Design review of a minibinder against a DUF2757 family protein

The target is a DUF2757 family protein from Bacillales, or possibly one domain of it. Its binding site combines strands, helices and loops, with hydrophobic side chains interspersed among charged ones.

Target sequence: MSIRYTCRCCGMKIAEFDESQVTEAQLGFDSLTPEERALIISREQSGDTVVSITCDYCREALIQHPELSLVGNPLQ

Starting binder sequence: PSREELLEMIHERLEEMEEEFEEMMEVMDEQLAEDGFSRRMRRRIRRVIGRLFARYFLLENKALIRMIAQ

In silico complex, binder last:
Amino acid sequence: MSIRYTCRCCGMKIAEFDESQVTEAQLGFDSLTPEERALIISREQSGDTVVSITCDYCREALIQHPELSLVGNPLQ
Amino acid sequence: PSREELLEMIHERLEEMEEEFEEMMEVMDEQLAEDGFSRRMRRRIRRVIGRLFARYFLLENKALIRMIAQ
């Protein structure tokens, strides 16, 4: 089973870790409220964990235009 | 407040949050080294944590961001 990081804006895979290599605490998940975890972290039926974050390109655009963060797929 | 004033407020809060997160990342990096992670693996972990916090910032400031969108 893996922990996959994808960009919420463009859909690109950013990173992947094996669950045997890291814990959720080591990946910083404890810093999120339960509501934030529900929005950012999901579990696929395969057992894989998907973390929805922002790649560097999309992050720069969202910093310059923060209102774009309010839509589902702001840069697609 | 004007759109420019709202953007300045968001950018200022981003800078403050990034400073806090950098300090936290230094502490976490030391913990990861104690856990036996290589320098390359620690770099990979820190990178995804930083991008996680960038998304967290947007969620925490949604009300201010909505004021910009009006």

The binder has 70 residues in two helices. Helix 2 lies across target F17, I40 and I53, near the charged R8, E36 and D56. Helix 1 reaches target I63 and P66, and the connecting loop meets target Q21, V22 and Q26. All structures and binding outcomes here are predicted from models of the complex, and none is measured. Each mutant is built on the best design so far and compared with it, and swaps always refer to the binder.

The first mutant is L32K/R44M. Binder L32, in helix 1, rests on target Q26, while R44, in helix 2, hydrogen-bonds to the backbone of target E16 and lies against F17. Predicted binding is diminished by the pair. The mutant cannot be placed reliably on the target, and neither swap can be blamed individually.

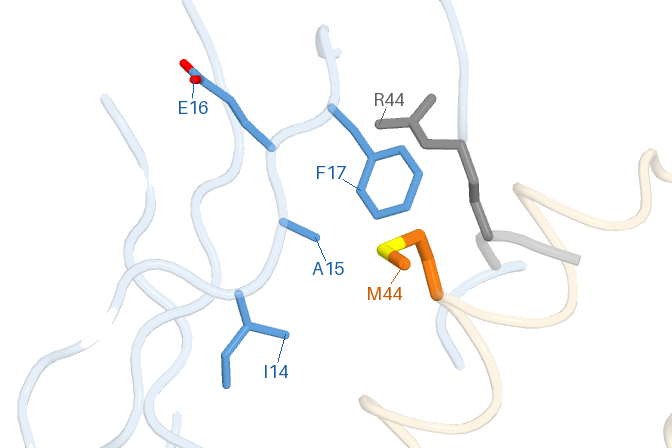
R44M beside target I14, A15, E16 and F17, with the old side chain in gray, the new one in orange and target residues in blue. Throughout, dashed lines are the polar contacts of just the one model drawn; some don't hold up in repeat predictions, and the text doesn't count them.

R55D changes a helix 2 arginine that touches target I40 and hydrogen-bonds to S52, but also sits against the like-charged target R8. In the prediction, this mutant looks like a wash. The aspartate forms a salt bridge with target R8, touches I53 and hydrogen-bonds to T54, while binder L52 loses contact with target L32. The gains and losses may cancel.

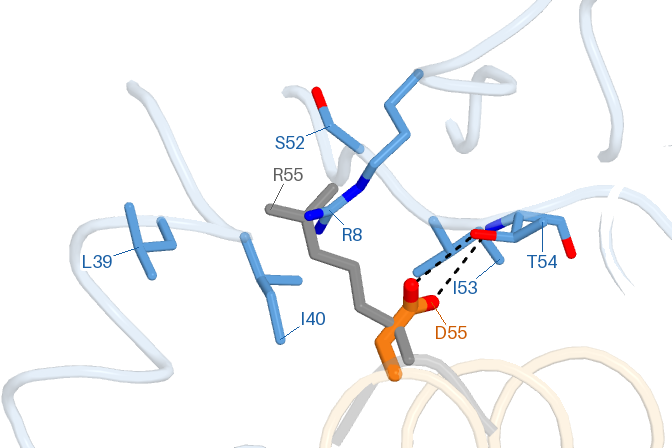
R55D among target R8, I40, S52, I53 and T54.

R55S puts a small, neutral side chain in place of the same arginine next to target R8. If it is engineered into the binder, the target is expected to find an essentially unchanged partner. Serine's only contact is a hydrogen bond to the backbone of target T54, so any relief from repulsion is perhaps offset by lost packing. The starting design remains the best so far.

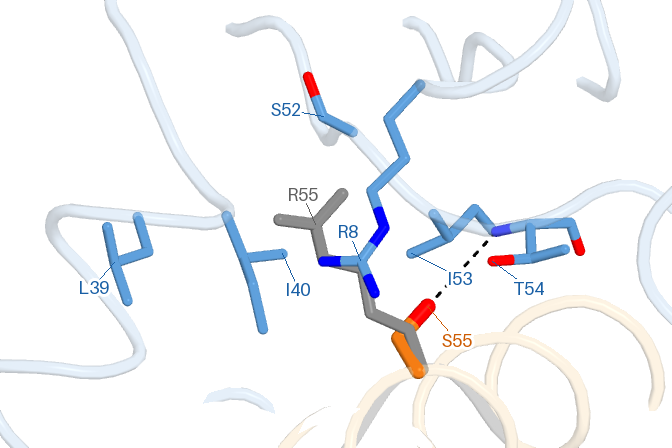
R55S among target R8, I40, S52, I53 and T54.

I10F enlarges a helix 1 residue that leans on target P66. With this swap, the binder is predicted to bind far more avidly. The phenylalanine reaches target I63 as well as P66, and its broad ring probably covers this hydrophobic patch more fully than isoleucine can. I10F is carried forward.

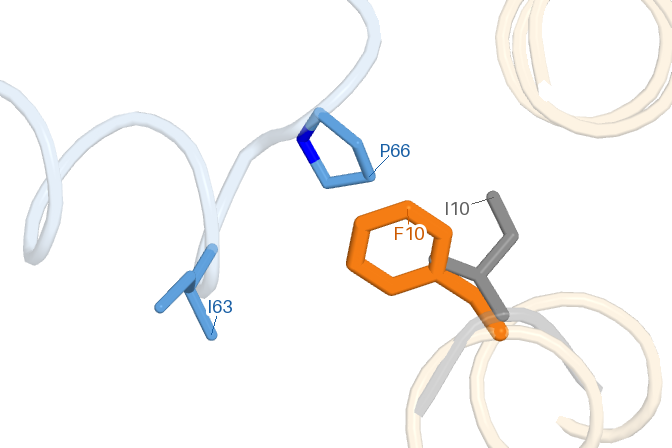
I10F next to target I63 and P66.

F10I/R55K takes that ring off target I63 and P66 and substitutes lysine for the arginine contacting target R8, I40 and S52. Adding these swaps should make binding much weaker, according to the model. No trustworthy pose emerges. Reversing I10F is a likely contributor, though the lysine's share cannot be separated out.

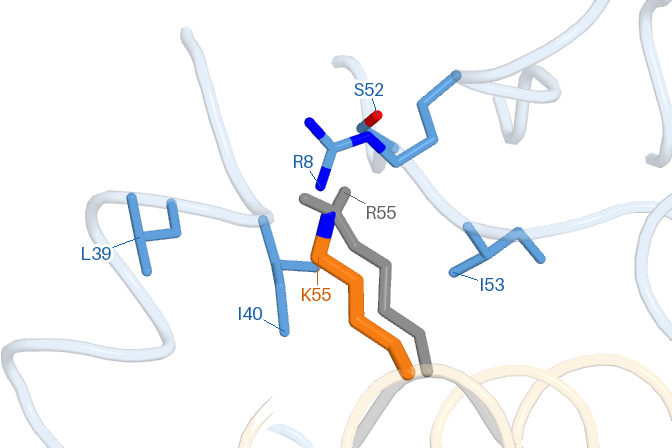
R55K with target R8, L39, I40, S52 and I53.

Next comes E18R/R44H. Binder E18, in helix 1, forms a salt bridge with target R59, and binder R44 holds the target's E16 backbone and F17. Computed binding is sharply diminished, and the position of the binder becomes uncertain. Arginine at 18 could repel target R59, and histidine may be too short to reach the strand backbone, but neither effect is tested alone.

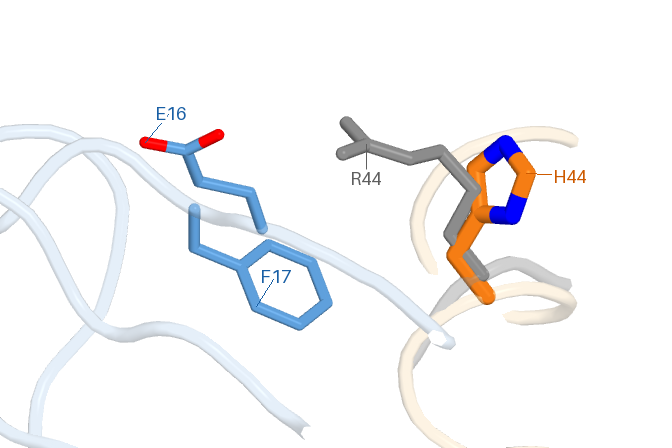
R44H beside target E16 and F17.

F37N replaces the loop phenylalanine that nestles against target Q21, V22 and Q26. As modelled, it looks like a step backward. Asparagine only grazes target Q21 and Q26 and no longer reaches V22, which suggests that the loop needs a large nonpolar surface here, even between polar neighbours.

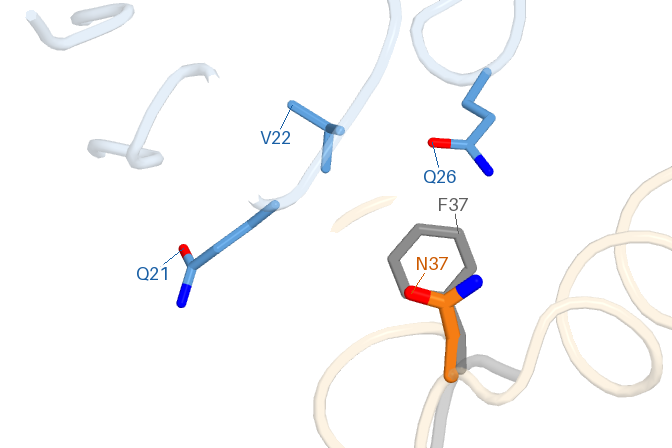
F37N facing target Q21, V22 and Q26.

R51L alters a helix 2 arginine that lies against target I14 and I53 and forms a salt bridge with D56. With leucine there, the target is predicted to find the binder a much tighter partner. The new side chain fits against target I53, C55, D56 and R59. Binder R47 takes over the salt bridge to target D56 and hydrogen-bonds to the I14 backbone, while binder H11 trades its hydrogen bond to target I63 for packing. The likely benefit is a better nonpolar fit with the target's aspartate still paired. The best design so far is now I10F/R51L.

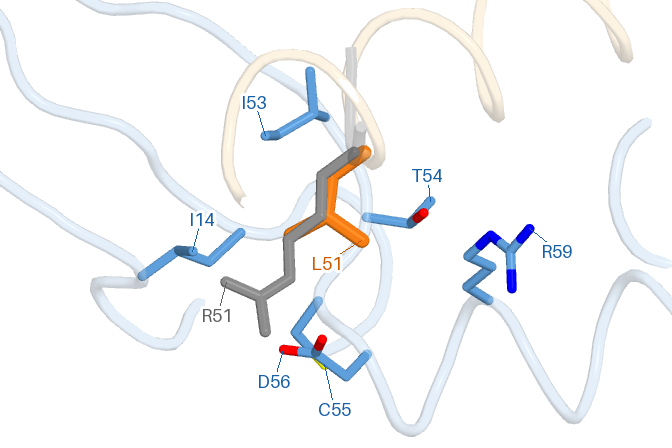
R51L amid target I14, I53, C55, D56 and R59.

R55D returns on this new background, where the arginine still contacts target R8, I40 and S52. The model indicates that the binder may well bind less avidly. Aspartate again pairs with target R8 and hydrogen-bonds to T54, but binder I45, L52 and Y56 lose their contacts with target V22, I53 and L32, respectively. This wider loss of packing may explain why a previously neutral swap now carries a cost.

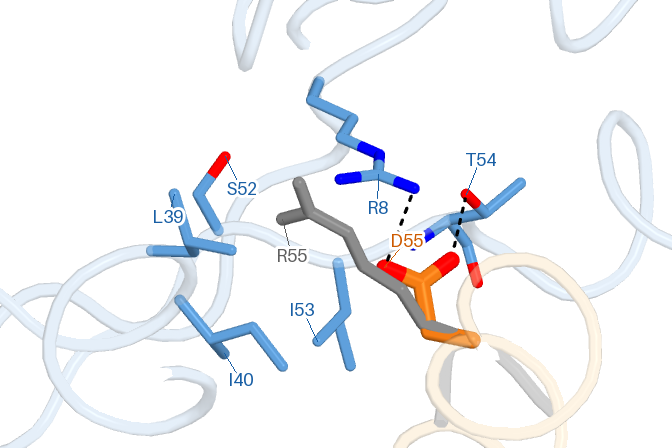
R55D surrounded by target R8, I40, S52, I53 and T54.

M28S shortens a helix 1 methionine that only brushes target A25 and Q26. Adding it is expected to make binding far weaker. There is no dependable pose for the mutant, and methionine's slight contacts do not explain so large an effect. It may support the binder's own fold, and serine is also a poorer helix former.

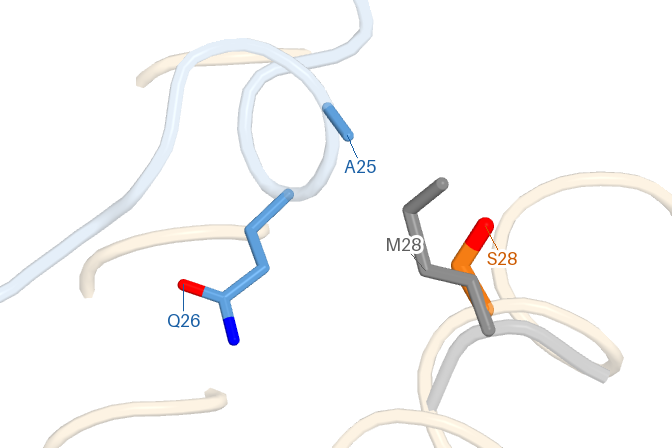
M28S near target A25 and Q26, with the mutant laid onto the earlier design's pose.

Here R66Y is examined, near the end of helix 2, where the arginine rests on target L70. Predicted binding is largely unaffected, and the swap is not kept. Tyrosine makes only glancing contact with target L70, suggesting that close packing from this position matters little.

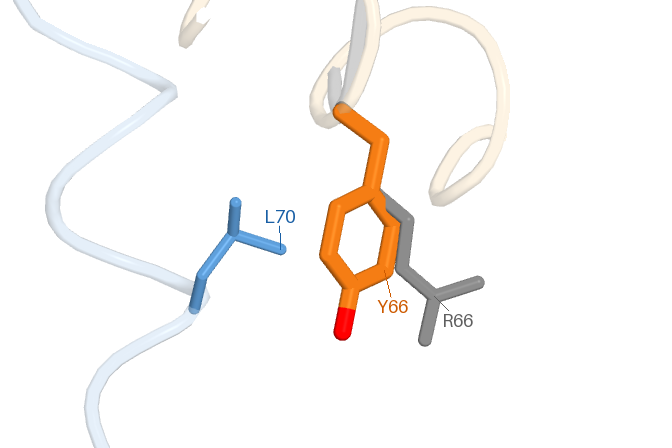
R66Y next to target L70.

R55T/Y56K changes adjacent helix 2 residues: the arginine contacting target R8, I40 and S52, and a tyrosine lying on target L32 and E36. In the prediction, this mutant looks like an improvement. Threonine sits against target R8, I40 and I53 and hydrogen-bonds to the T54 backbone. Lysine keeps the tyrosine's partners while adding a salt bridge to target E36 and a hydrogen bond to the S31 backbone. Binder L59 gains target L75, although binder L52 and L58 lose target I53 and S69, respectively. Moving positive charge away from target R8 and toward E36 plausibly helps, but neither swap can be credited alone. Both join the best design so far.

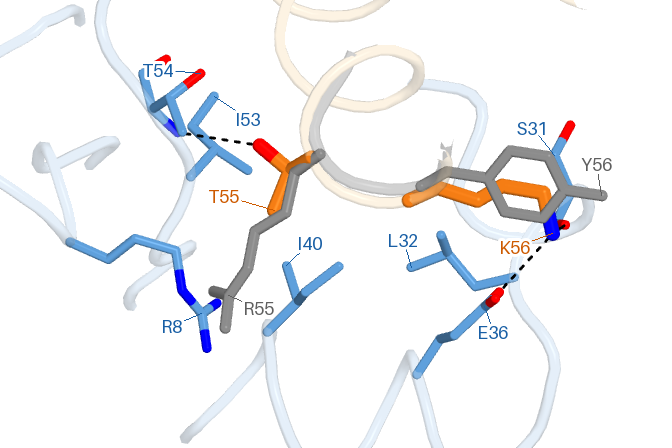
R55T/Y56K with target R8, S31, L32, E36, I40, I53 and T54.

R47V removes the helix 2 arginine that now bonds to target D56 and the I14 backbone. If it is built in, the target is expected to find much the same partner. Valine makes no lasting contact with the target, and binder L51 loses touch with target R59. The arginine's polar bonds apparently add little, perhaps because water competes for them, which points to leucine's own fit as the main benefit of R51L. The design retains R47.

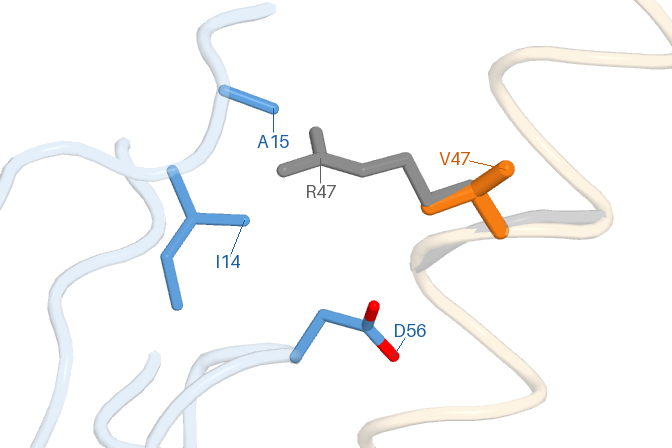
R47V near target I14, A15 and D56.

F10I/R44K changes the ring on target I63 and P66 along with the arginine on target E16 and F17. With these swaps, the binder is predicted to bind less avidly. Lysine preserves the arginine's contacts, whereas isoleucine has no stable hold on the target, and binder I65 and R66 both lose target L70. The missing ring is therefore the likelier cause, although the swaps are not separated.

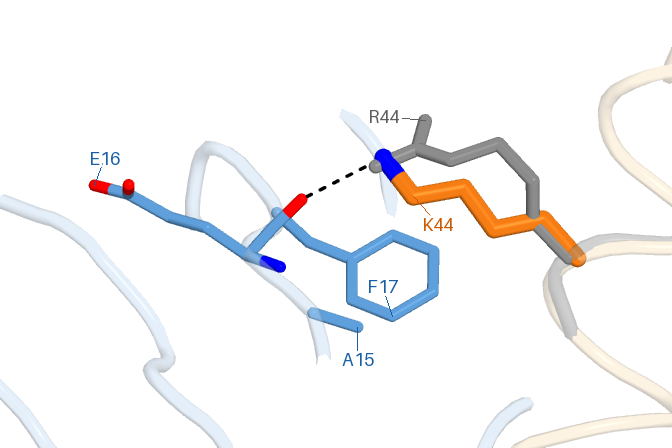
R44K beside target A15, E16 and F17.

R66Y/I68L alters the end of helix 2, where the arginine touches target L70 and the isoleucine skims target P66. Adding the pair should leave computed binding about the same. Tyrosine lies on target L70, leucine settles on P66 and binder A69 reaches target E67, but binder I65 loses target L70. Contacts at this edge seem to be redistributed without net benefit, and neither swap is kept.

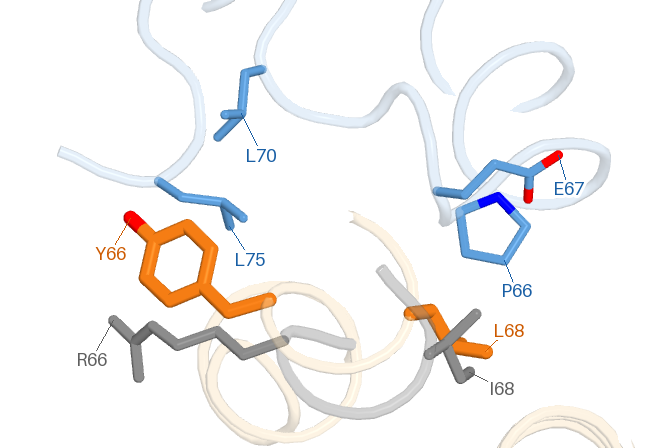
R66Y/I68L alongside target P66, E67, L70 and L75.

L58A trims a helix 2 leucine that contacts target L62 and L75. Modelled binding is essentially unaffected, so the leucine stays. Alanine keeps only target L75. Binder L59 loses target L75 and binder I65 loses target P66 and L70, while binder I68 and A69 gain target E67, with A69 also reaching L70. A small adjustment of the helix end may compensate for the smaller side chain.

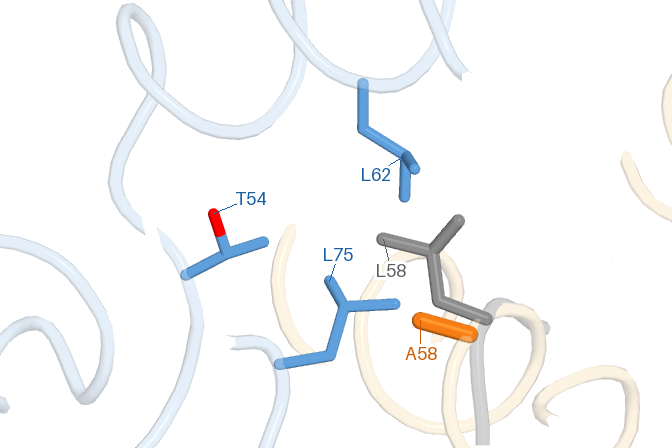
L58A near target T54, L62 and L75.

The best design overall is I10F/R51L/R55T/Y56K, which is predicted to bind far better than the start and has a confidently modelled interface.

Final binder sequence: PSREELLEMFHERLEEMEEEFEEMMEVMDEQLAEDGFSRRMRRRIRRVIGLLFATKFLLENKALIRMIAQ

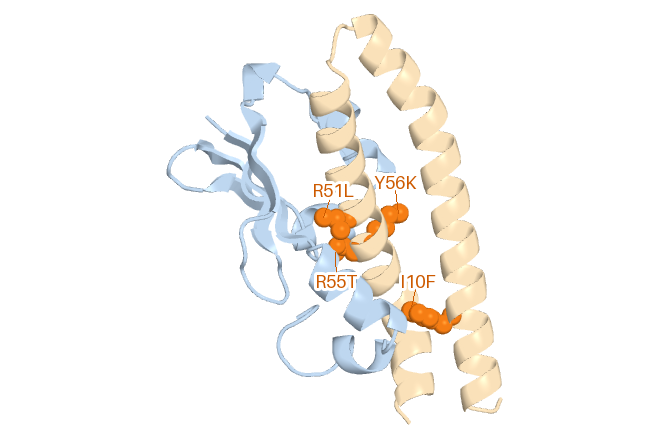
The whole final complex, with the target in pale blue, the binder in pale orange and the side chains that differ from the start as orange spheres.

Against this target, the predictions chiefly favor well-fitted hydrophobic side chains: an aromatic ring at binder position 10 over target I63 and P66, leucine at 51 against target I53 and C55, and phenylalanine at 37 against target Q21, V22 and Q26. They also favor threonine at 55 together with lysine at 56, which presents a neutral residue to target R8 and a positive one to target E36. Binder M41, I45, V48, I49, L52 and L59 supply further nonpolar contacts, though their importance is untested. Methionine is preferred over serine at 28, and arginine is the cautious choice at 44, where it is only ever replaced alongside another swap.

The predictions argue against shrinking the ring at 10, putting small polar residues at 28 or 37, or using aspartate at 55 to gain a salt bridge at the expense of surrounding packing. Binder positions 47, 58, 66 and 68 tolerate the swaps tried, with no predicted gain in binding.